# Mutating a minibinder against a bacterial mannosyltransferase

The target is a bacterial undecaprenyl-phosphate mannosyltransferase, or possibly one domain of it.

Target sequence: MRVAVVIPVYNEARWVRAAVERLLATPAPAPPGGAPCERTIILVDDGSTDGTTEIVEAMGTEGLTTPVHHGVNCGKGAALRTGFQRALDLGADIVLVHDADLEYDPADHAAALAPILDGRADAVVGSRFIGQTHRVLYYWHYIANKVITTFCGMVTNLNLSDVECCTKAFTAEALRKMTLTENRFGIEIEMIARVARARLSDPGADSPKAPHAMPPRVRRARVYEVAVSYSGRTYEEGKKITWQDGAAALWCIVKHGLL

Starting minibinder: SLSEFFRLMALAHERLQERYDYSRDERAATNSAISTFRSLRDRARRNEDEGGDEDEDNRLLAQAFKAIGAAATFVMGSRASQ

Co-folded model of the target and the binder:
Amino acid sequence: MRVAVVIPVYNEARWVRAAVERLLATPAPAPPGGAPCERTIILVDDGSTDGTTEIVEAMGTEGLTTPVHHGVNCGKGAALRTGFQRALDLGADIVLVHDADLEYDPADHAAALAPILDGRADAVVGSRFIGQTHRVLYYWHYIANKVITTFCGMVTNLNLSDVECCTKAFTAEALRKMTLTENRFGIEIEMIARVARARLSDPGADSPKAPHAMPPRVRRARVYEVAVSYSGRTYEEGKKITWQDGAAALWCIVKHGLL
Amino acid sequence: SLSEFFRLMALAHERLQERYDYSRDERAATNSAISTFRSLRDRARRNEDEGGDEDEDNRLLAQAFKAIGAAATFVMGSRASQ
């Protein structure tokens, strides 16, 4: 089983090596009773200008990652789309999104991938709000996220608790059925909307009793939610969220979920 | 444009009523939100015509979030009470 971890990076010279090393120190996930997954790290440098490009190349030369470079900054969504295509071209069975900024803990990857490795899920979405321990956000940021998440659930018919969590995983089949176009942070919403609409093959492995009575069928993707550890920054630590960011998320829900 | 965003919010809530076959009370709450979005659309258009005050835009967006939350809370509460 091949797992590609796609890591978009832009101007993270201070942290990118530490993030990769922390991930590599984490045991590769394994299916129940199976061998550990073959894990490939695809590191997409999105036109960095702070020395990140050179660090990404160095880690590639050291054999730690598969580097990909944009010539200019195209946005996190564009970097993820590039990384997803490279993962599929390399024959990945599963793709997992991970950020290069140490806000998310790669120890969560085993739990995030377990539903896919167990054959129960086609996609997994992380949630910062359902675990036993998580960093508390400012109240109004939490309320805005809650409104966005609820609206996304109404549109997609998925009972998710945190649609803006960056930790997401997909089977290659699910990912191939998702047409992604967002270049910036709207990609987080787009991934959810598109997987909710994806139609996957249902080869009849679950229809053993009537092999000739049923036409070939498609099914919806099976989506699971898992808890993730999040130690993100506050406003005082440099994190900024505006009403315009919230509106952009709501726009993406309608654009990708209803239109 | 912000006016177009509000128009899209009204349209989205109309489609949700159709998709989920809302009850009379669910429709009433949702129609209240749709009316709010149309008012916000018109106010956003006027604000744009008058030079585009950013504080007014933020106020309109805050009202939209409240309307979305109120409609969602009502519909979710209504279906949970079945």
């Amino acid at each position: 089983m091949r797992v590609a971890v796609v890591i978009p990076v832009y101007n993270e010279a201070r942290w990118v090596r530490a993030a990769v090393e922390r991930l590599l120190a984490t045991p590769a996930p394994a299916p129940p009773g199976g061998a550990p997954c073959e894990r490939t790290i695809i590191l997409v440098d999105d036109g960095s200008t702070d020395g990140t490009t050179e660090i990404v190349e160095a880690m590639g030369t050291e054999g730690l990652t598969t580097p990909v470079h944009h010539g200019v900054n195209c946005g996190k969504g564009a970097a993820l789309r590039t990384g997803f295509q490279r993962a599929l071209d390399l024959g990945a069975d599963i793709v997992l999104v991970h950020d290069a900024d140490l806000e998310y803990d790669p120890a969560d990857h085993a739990a995030a991938l377990a539903p896919i490795l167990d054959g129960r899920a086609d996609a997994v979405v992380g949630s910062r709000f359902i675990g036993q321990t998580h960093r508390v956000l400012y109240y109004w940021h939490y309320i805005a996220n809650k409104v966005i998440t609820t609206f996304c659930g109404m549109v997609t018919n998925l009972n998710l608790s945190d649609v803006e969590c960056c930790t997401k995983a997909f089977t290659a089949e699910a990912l191939r059925k998702m047409t992604l176009t967002e270049n910036r942070f709207g990609i987080e919403i787009e991934m959810i909307a598109r997987v909710a609409r994806a139609r996957l093959s249902d080869p009849g492995a679950d229809s053993p009793k009537a092999p000739h009575a049923m036409p070939p069928r498609v099914r919806r993707a099976r989506v699971y939610e898992v808890a993730v550890s999040y130690s993100g920054r506050t406003y005082e630590e440099g994190k900024k969220i505006t009403w315009q960011d919230g509106a952009a998320a709501l726009w993406c829900i309608v654009k990708h979920g209803l239109l | 444009s912000l006016s177009e965003f509000f128009r899209l919010m009204a349209l989205a809530h109309e489609r949700l009523q159709e998709r989920y076959d809302y009850s009379r009370d669910e429709r009433a709450a949702t129609n209240s939100a749709i009316s709010t979005f149309r008012s916000l659309r018109d106010r956003a258009r006027r604000n744009e015509d008058e030079g585009g005050d950013e504080d007014e835009d933020n106020r309109l967006l805050a009202q939209a979030f409240k309307a979305i939350g109120a409609a969602a809370t009502f519909v979710m509460g209504s279906r949970a009470s079945q």

All structures and outcomes described here are computed predictions, not experimental measurements.

## 1. H13F/N58D

When introduced into the starting binder, H13F/N58D improves predicted binding. In binder helix 1, H13 lies against target F151; phenylalanine keeps that contact and also reaches M154, plausibly a better match for this nonpolar patch. In helix 3, D58 stays on target W243 but, in this model, lacks the hydrogen bond N58 makes to Q244. Neither mutation is tested alone, so the credit cannot be divided. This variant becomes the working design.

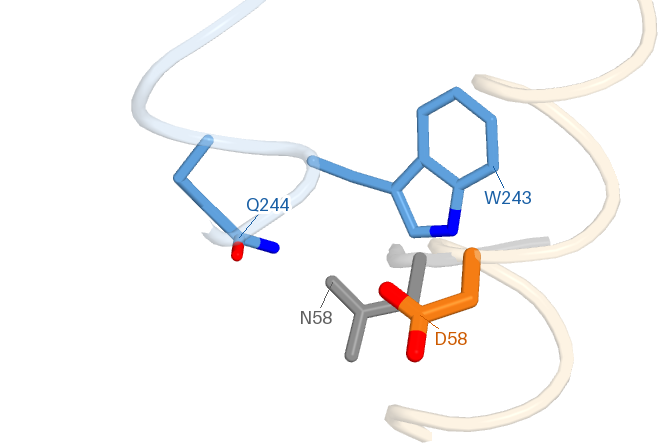
N58D beside target W243 and Q244, with the old side chain in gray, the new one in orange and target residues in blue. The close-ups each come from a single predicted structure, whose polar contacts are dashed; the text follows the consensus of the predictions, so the two can differ.

## 2. L61V/I68S

The L61V/I68S pair sharply reduces predicted affinity. In the working design, these helix 3 residues cover hydrophobic target surface: L61 rests on W243, and I68 on V147, F151 and L250. The variant cannot be placed reliably on the target. Valine has less reach and serine is small and polar, so lost nonpolar packing is a likely cause. Both mutations are discarded.

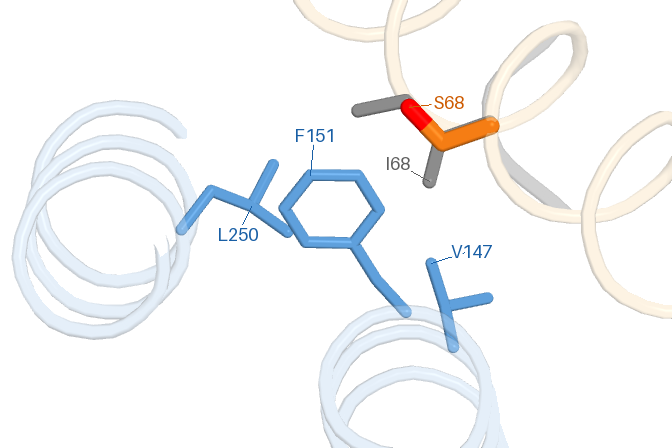
I68S with target V147, F151 and L250.

## 3. A62R/F65R

Relative to the working design, A62R/F65R makes the modelled interaction much weaker. Binder A62 sits against target W243, while F65 fills a pocket formed by target A144, V147, I148, W243, G246 and L250. No convincing complex emerges with the arginines, presumably because long, charged side chains are costly to bury there. Neither is kept.

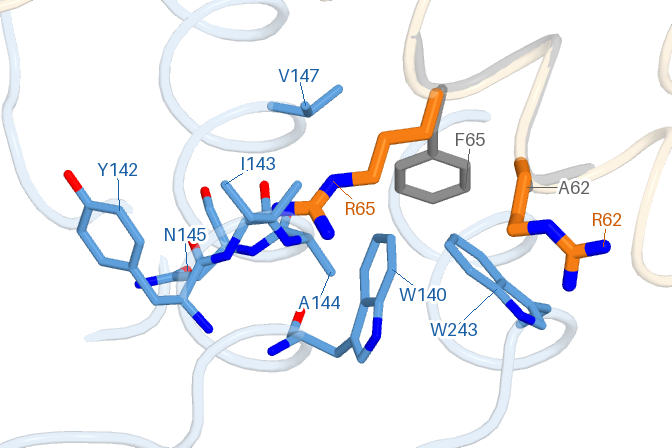
F65R and A62R near target A144, V147 and W243, with the variant superimposed on the earlier design's pose.

## 4. M76S

With M76S in place, predicted binding is weaker than for the working design. M76, toward the end of binder helix 3, lies over target G153 and M154, whereas serine only grazes T150. As a lone mutation, this is easier to interpret: the long, nonpolar methionine appears to supply packing that a short side chain cannot. M76 stays.

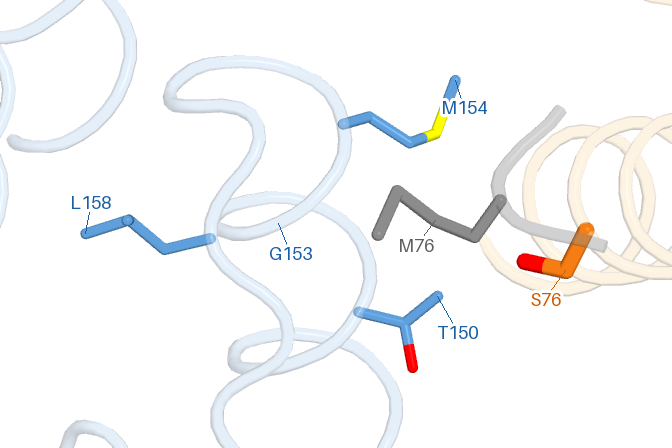
M76S with target T150, G153, M154 and L158.

## 5. L8V/F13H

Introducing L8V/F13H is predicted to impair binding severely, leaving no well-defined complex. Both sites are in binder helix 1, where L8 contacts target W251 and F13 contacts F151 and M154. Valine is shorter and less favorable in a helix, and histidine is more polar than phenylalanine. The starting binder docks with H13, however, so that reversion alone may not explain the loss. L8 and F13 are retained.

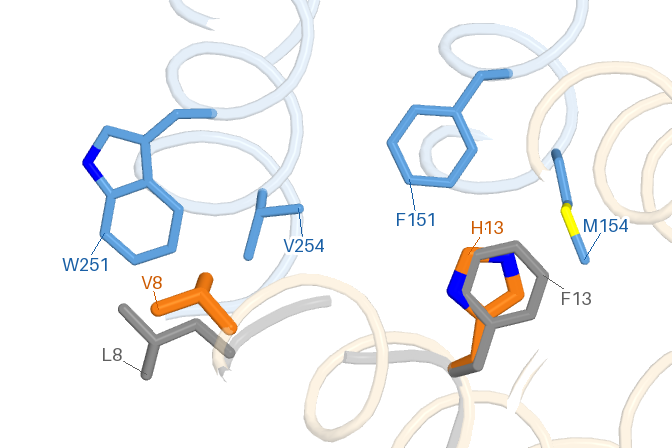
F13H and L8V with target F151, M154, W251 and V254, the variant overlaid on the earlier design's pose.

## 6. F13E/G69D

The F13E/G69D substitutions greatly lower computed affinity, and the binder's position becomes uncertain. Glutamate replaces the ring that covers target F151 and M154. Aspartate replaces a helix 3 glycine that only brushes target V147. Each would bring a carboxylate to a greasy surface with no obvious partner to repay the cost of shedding water. The pair is dropped.

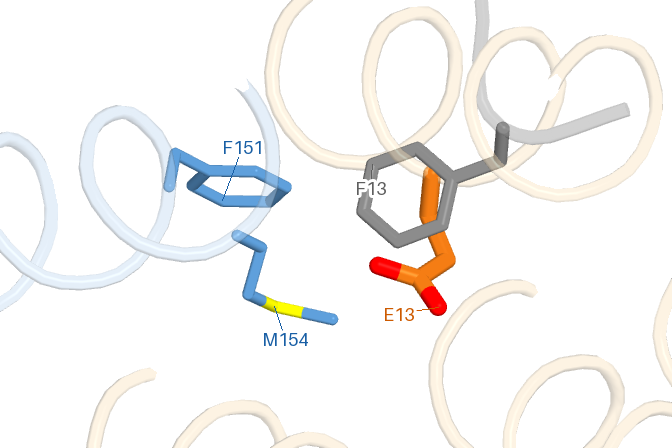
F13E next to target F151 and M154.

## 7. D58F/F65Y

Compared with the working design, D58F/F65Y makes the predicted interaction far weaker. F58 finds no stable contact, whereas D58 rests on target W243. Y65 still meets target A144, V147 and L250 but loses I148, W243 and G246. Binder A62 also leaves W243, although binder L2 now touches it. The added hydroxyl may keep the ring from seating properly, but the change at 58 could matter too. Neither is carried forward.

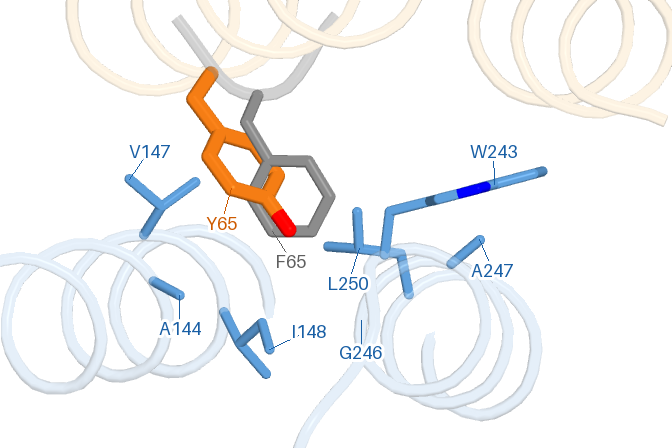
F65Y among target A144, V147, I148, W243, G246, A247 and L250.

## 8. F5I/R19M

With F5I/R19M, binding is expected to be much weaker than for the working design. Early in binder helix 1, F5 lies on target A247 and L250; isoleucine scarcely reaches A247. Further along, M19 packs against target L258 but gives up the hydrogen bond from R19 to the backbone of target G257. Binder Y20 also loses its packing on target V155. Removing the like-charge pairing of R19 with target R197 apparently does not offset these losses, and both mutations are set aside.

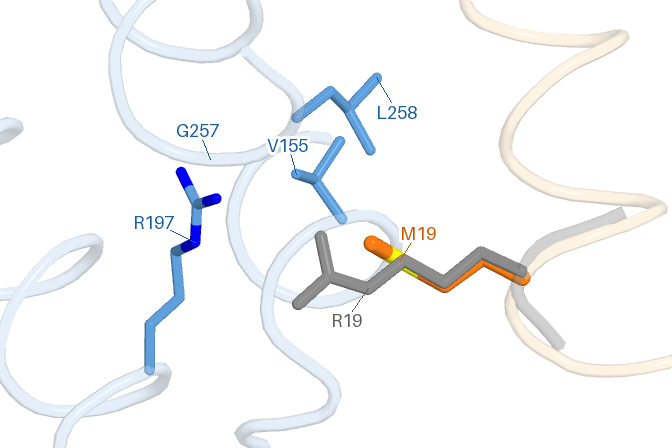
R19M with target V155, R197, G257 and L258.

## 9. R41E

When introduced into the working design, R41E improves predicted binding. Position 41 is in binder helix 2, and neither arginine nor glutamate makes a lasting contact with the target, so the contacts do not explain the gain. The charge reversal might act through the binder's own stability or its overall charge. R41E joins the working design.

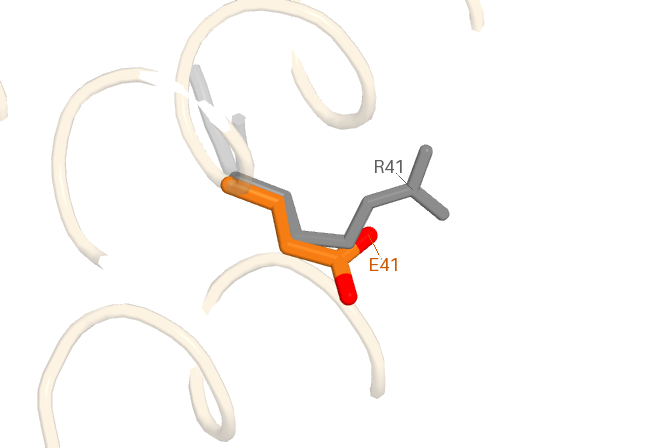
R41E, with no target residue near enough to be drawn.

## 10. F5Y/T30V

The F5Y/T30V pair enhances predicted affinity. Y5 keeps an aromatic ring on target A247 and adds a hydrogen bond to its backbone, while giving up L250. In binder helix 2, V30 only skims target M154, as T30 does. Elsewhere, binder M9, R15 and A72 gain packing on target V254, L259 and F151, respectively, and binder Y22 loses its packing on M154. The new hydrogen bond is an attractive explanation, but valine could also contribute. Both enter the working design.

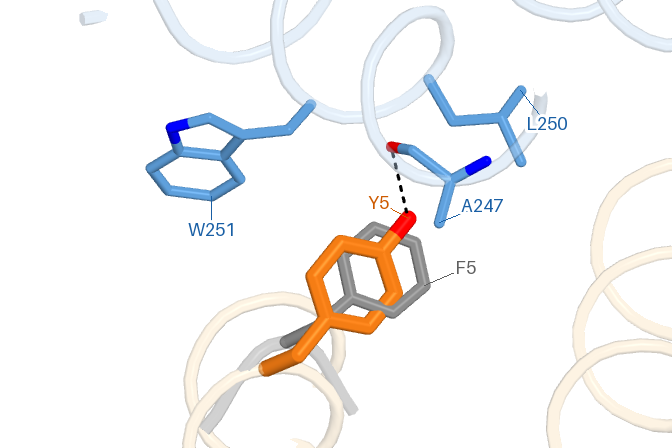
F5Y beside target A247, L250 and W251.

## 11. T36V/G77R

Relative to the working design, T36V/G77R makes the modelled interaction neither appreciably stronger nor weaker. Position 36 in binder helix 2 and position 77 in helix 3 make no persistent target contact before or after, which probably explains why they tolerate such different chemistry. The working design is unchanged.

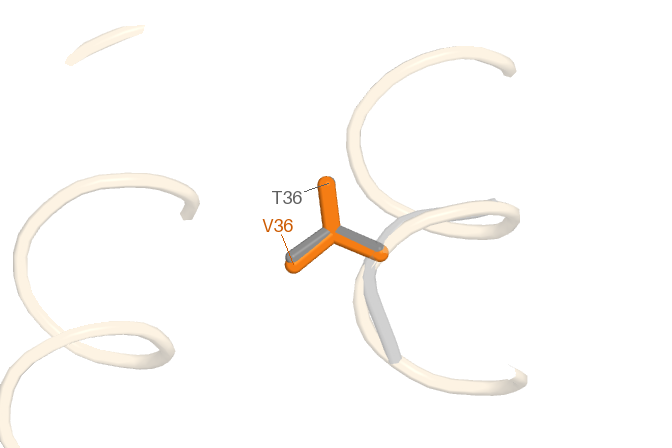
T36V, with no target residue within drawing distance.

## 12. L8V/F65Y

With L8V/F65Y in place, predicted binding is far weaker than for the working design. V8 still touches target W251. Y65 hydrogen-bonds to the target backbone at W243, G246 and A247, but loses the packing F65 has on A144, I148 and L250. Binder I68 gains target V147, and binder R15 loses target L259. Both variants carrying Y65 fare badly, suggesting that polar bonds cannot replace a snug hydrophobic fit here. L8V also appears only in badly affected variants, so it may share the blame. Neither is adopted.

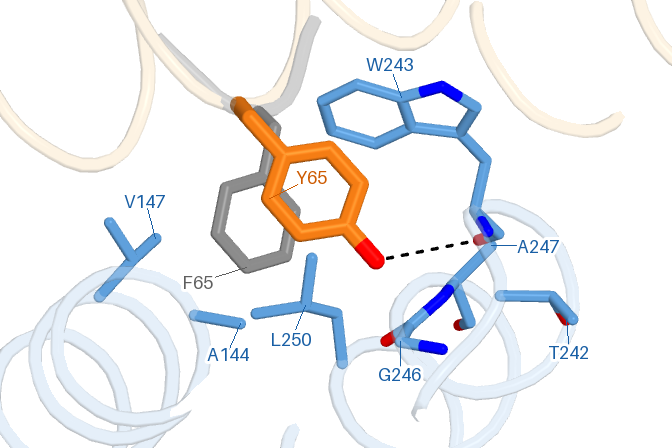
F65Y with target A144, V147, W243, G246, A247 and L250.

## 13. R19Q/V75W

Introducing R19Q/V75W strongly impairs predicted binding, and no dependable binding mode remains. Glutamine may be too short to reproduce the bond from binder R19 to the target G257 backbone. In helix 3, V75 rests on target M154, where a bulky indole could crowd the interface. The two effects cannot be separated, and R19 and V75 stay.

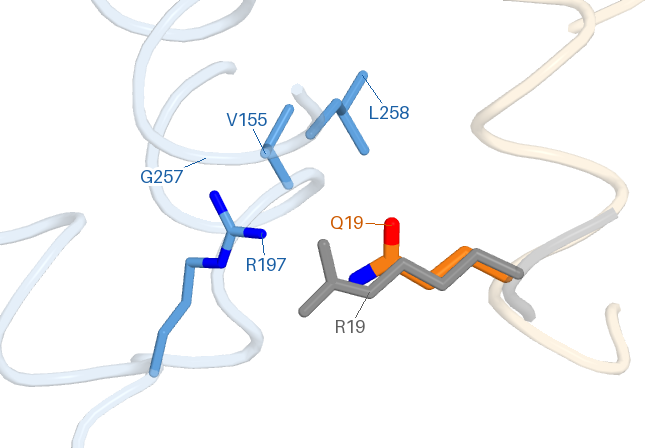
R19Q near target V155, R197, G257 and L258.

## 14. A12P/Y22R

The A12P/Y22R substitutions cause a large drop in computed affinity, with no trustworthy placement of the binder. A12 sits within binder helix 1 against target V254; proline lacks the amide hydrogen a helix needs and probably distorts it. Y22, in the following loop, makes only glancing contact with target M154. Proline is therefore the likelier cause, though it is not tested alone. Both are discarded.

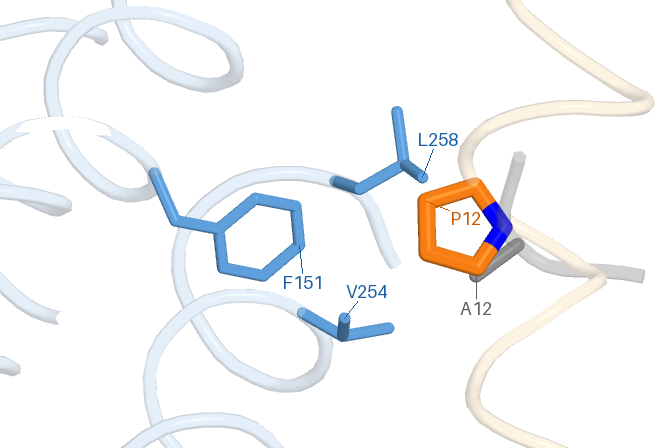
A12P with target F151, V254 and L258, the variant superimposed on the earlier design's pose.

## What this target wants from a binder

The best design carries F5Y/H13F/T30V/R41E/N58D. It is predicted to bind much better than the starting binder, with a confidently modelled interface.

Final sequence: SLSEYFRLMALAFERLQERYDYSRDERAAVNSAISTFRSLEDRARRNEDEGGDEDEDDRLLAQAFKAIGAAATFVMGSRASQ

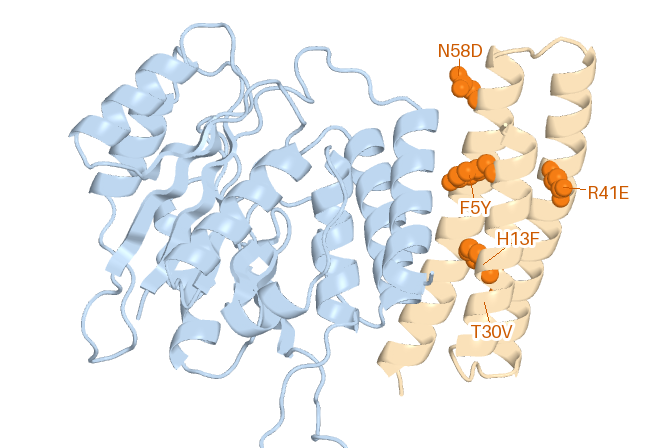
The final complex, with the target in pale blue, the binder in pale orange and side chains that differ from the start as orange spheres.

The predictions favor hydrophobic faces on binder helices 1 and 3, laid across the target's nonpolar helices. On helix 3, they favor phenylalanine at 65 in the pocket between target V147, W243 and L250, with L61 and a small A62 against W243. I68 covers target F151 and L250, while A72, V75 and a long, nonpolar M76 gather around target M154. On helix 1, the preferred arrangement has L8 and M9 on target W251, a small, helix-compatible A12 on V254, and F13 and L16 on M154.

Polar groups appear best suited to the margins. In the final model, binder Y5, R19 and Y20 hydrogen-bond to the target backbone at A247, G257 and V155, respectively, and D58 does form a bond to target Q244. Away from the interface, glutamate is favored over arginine at binder position 41.

The predictions argue against charges on the hydrophobic face, shortening its large side chains, tyrosine at 65, tryptophan at 75, replacing R19, and proline within helix 1. Most of these warnings rest on paired mutations; only M76S and R41E are tested alone.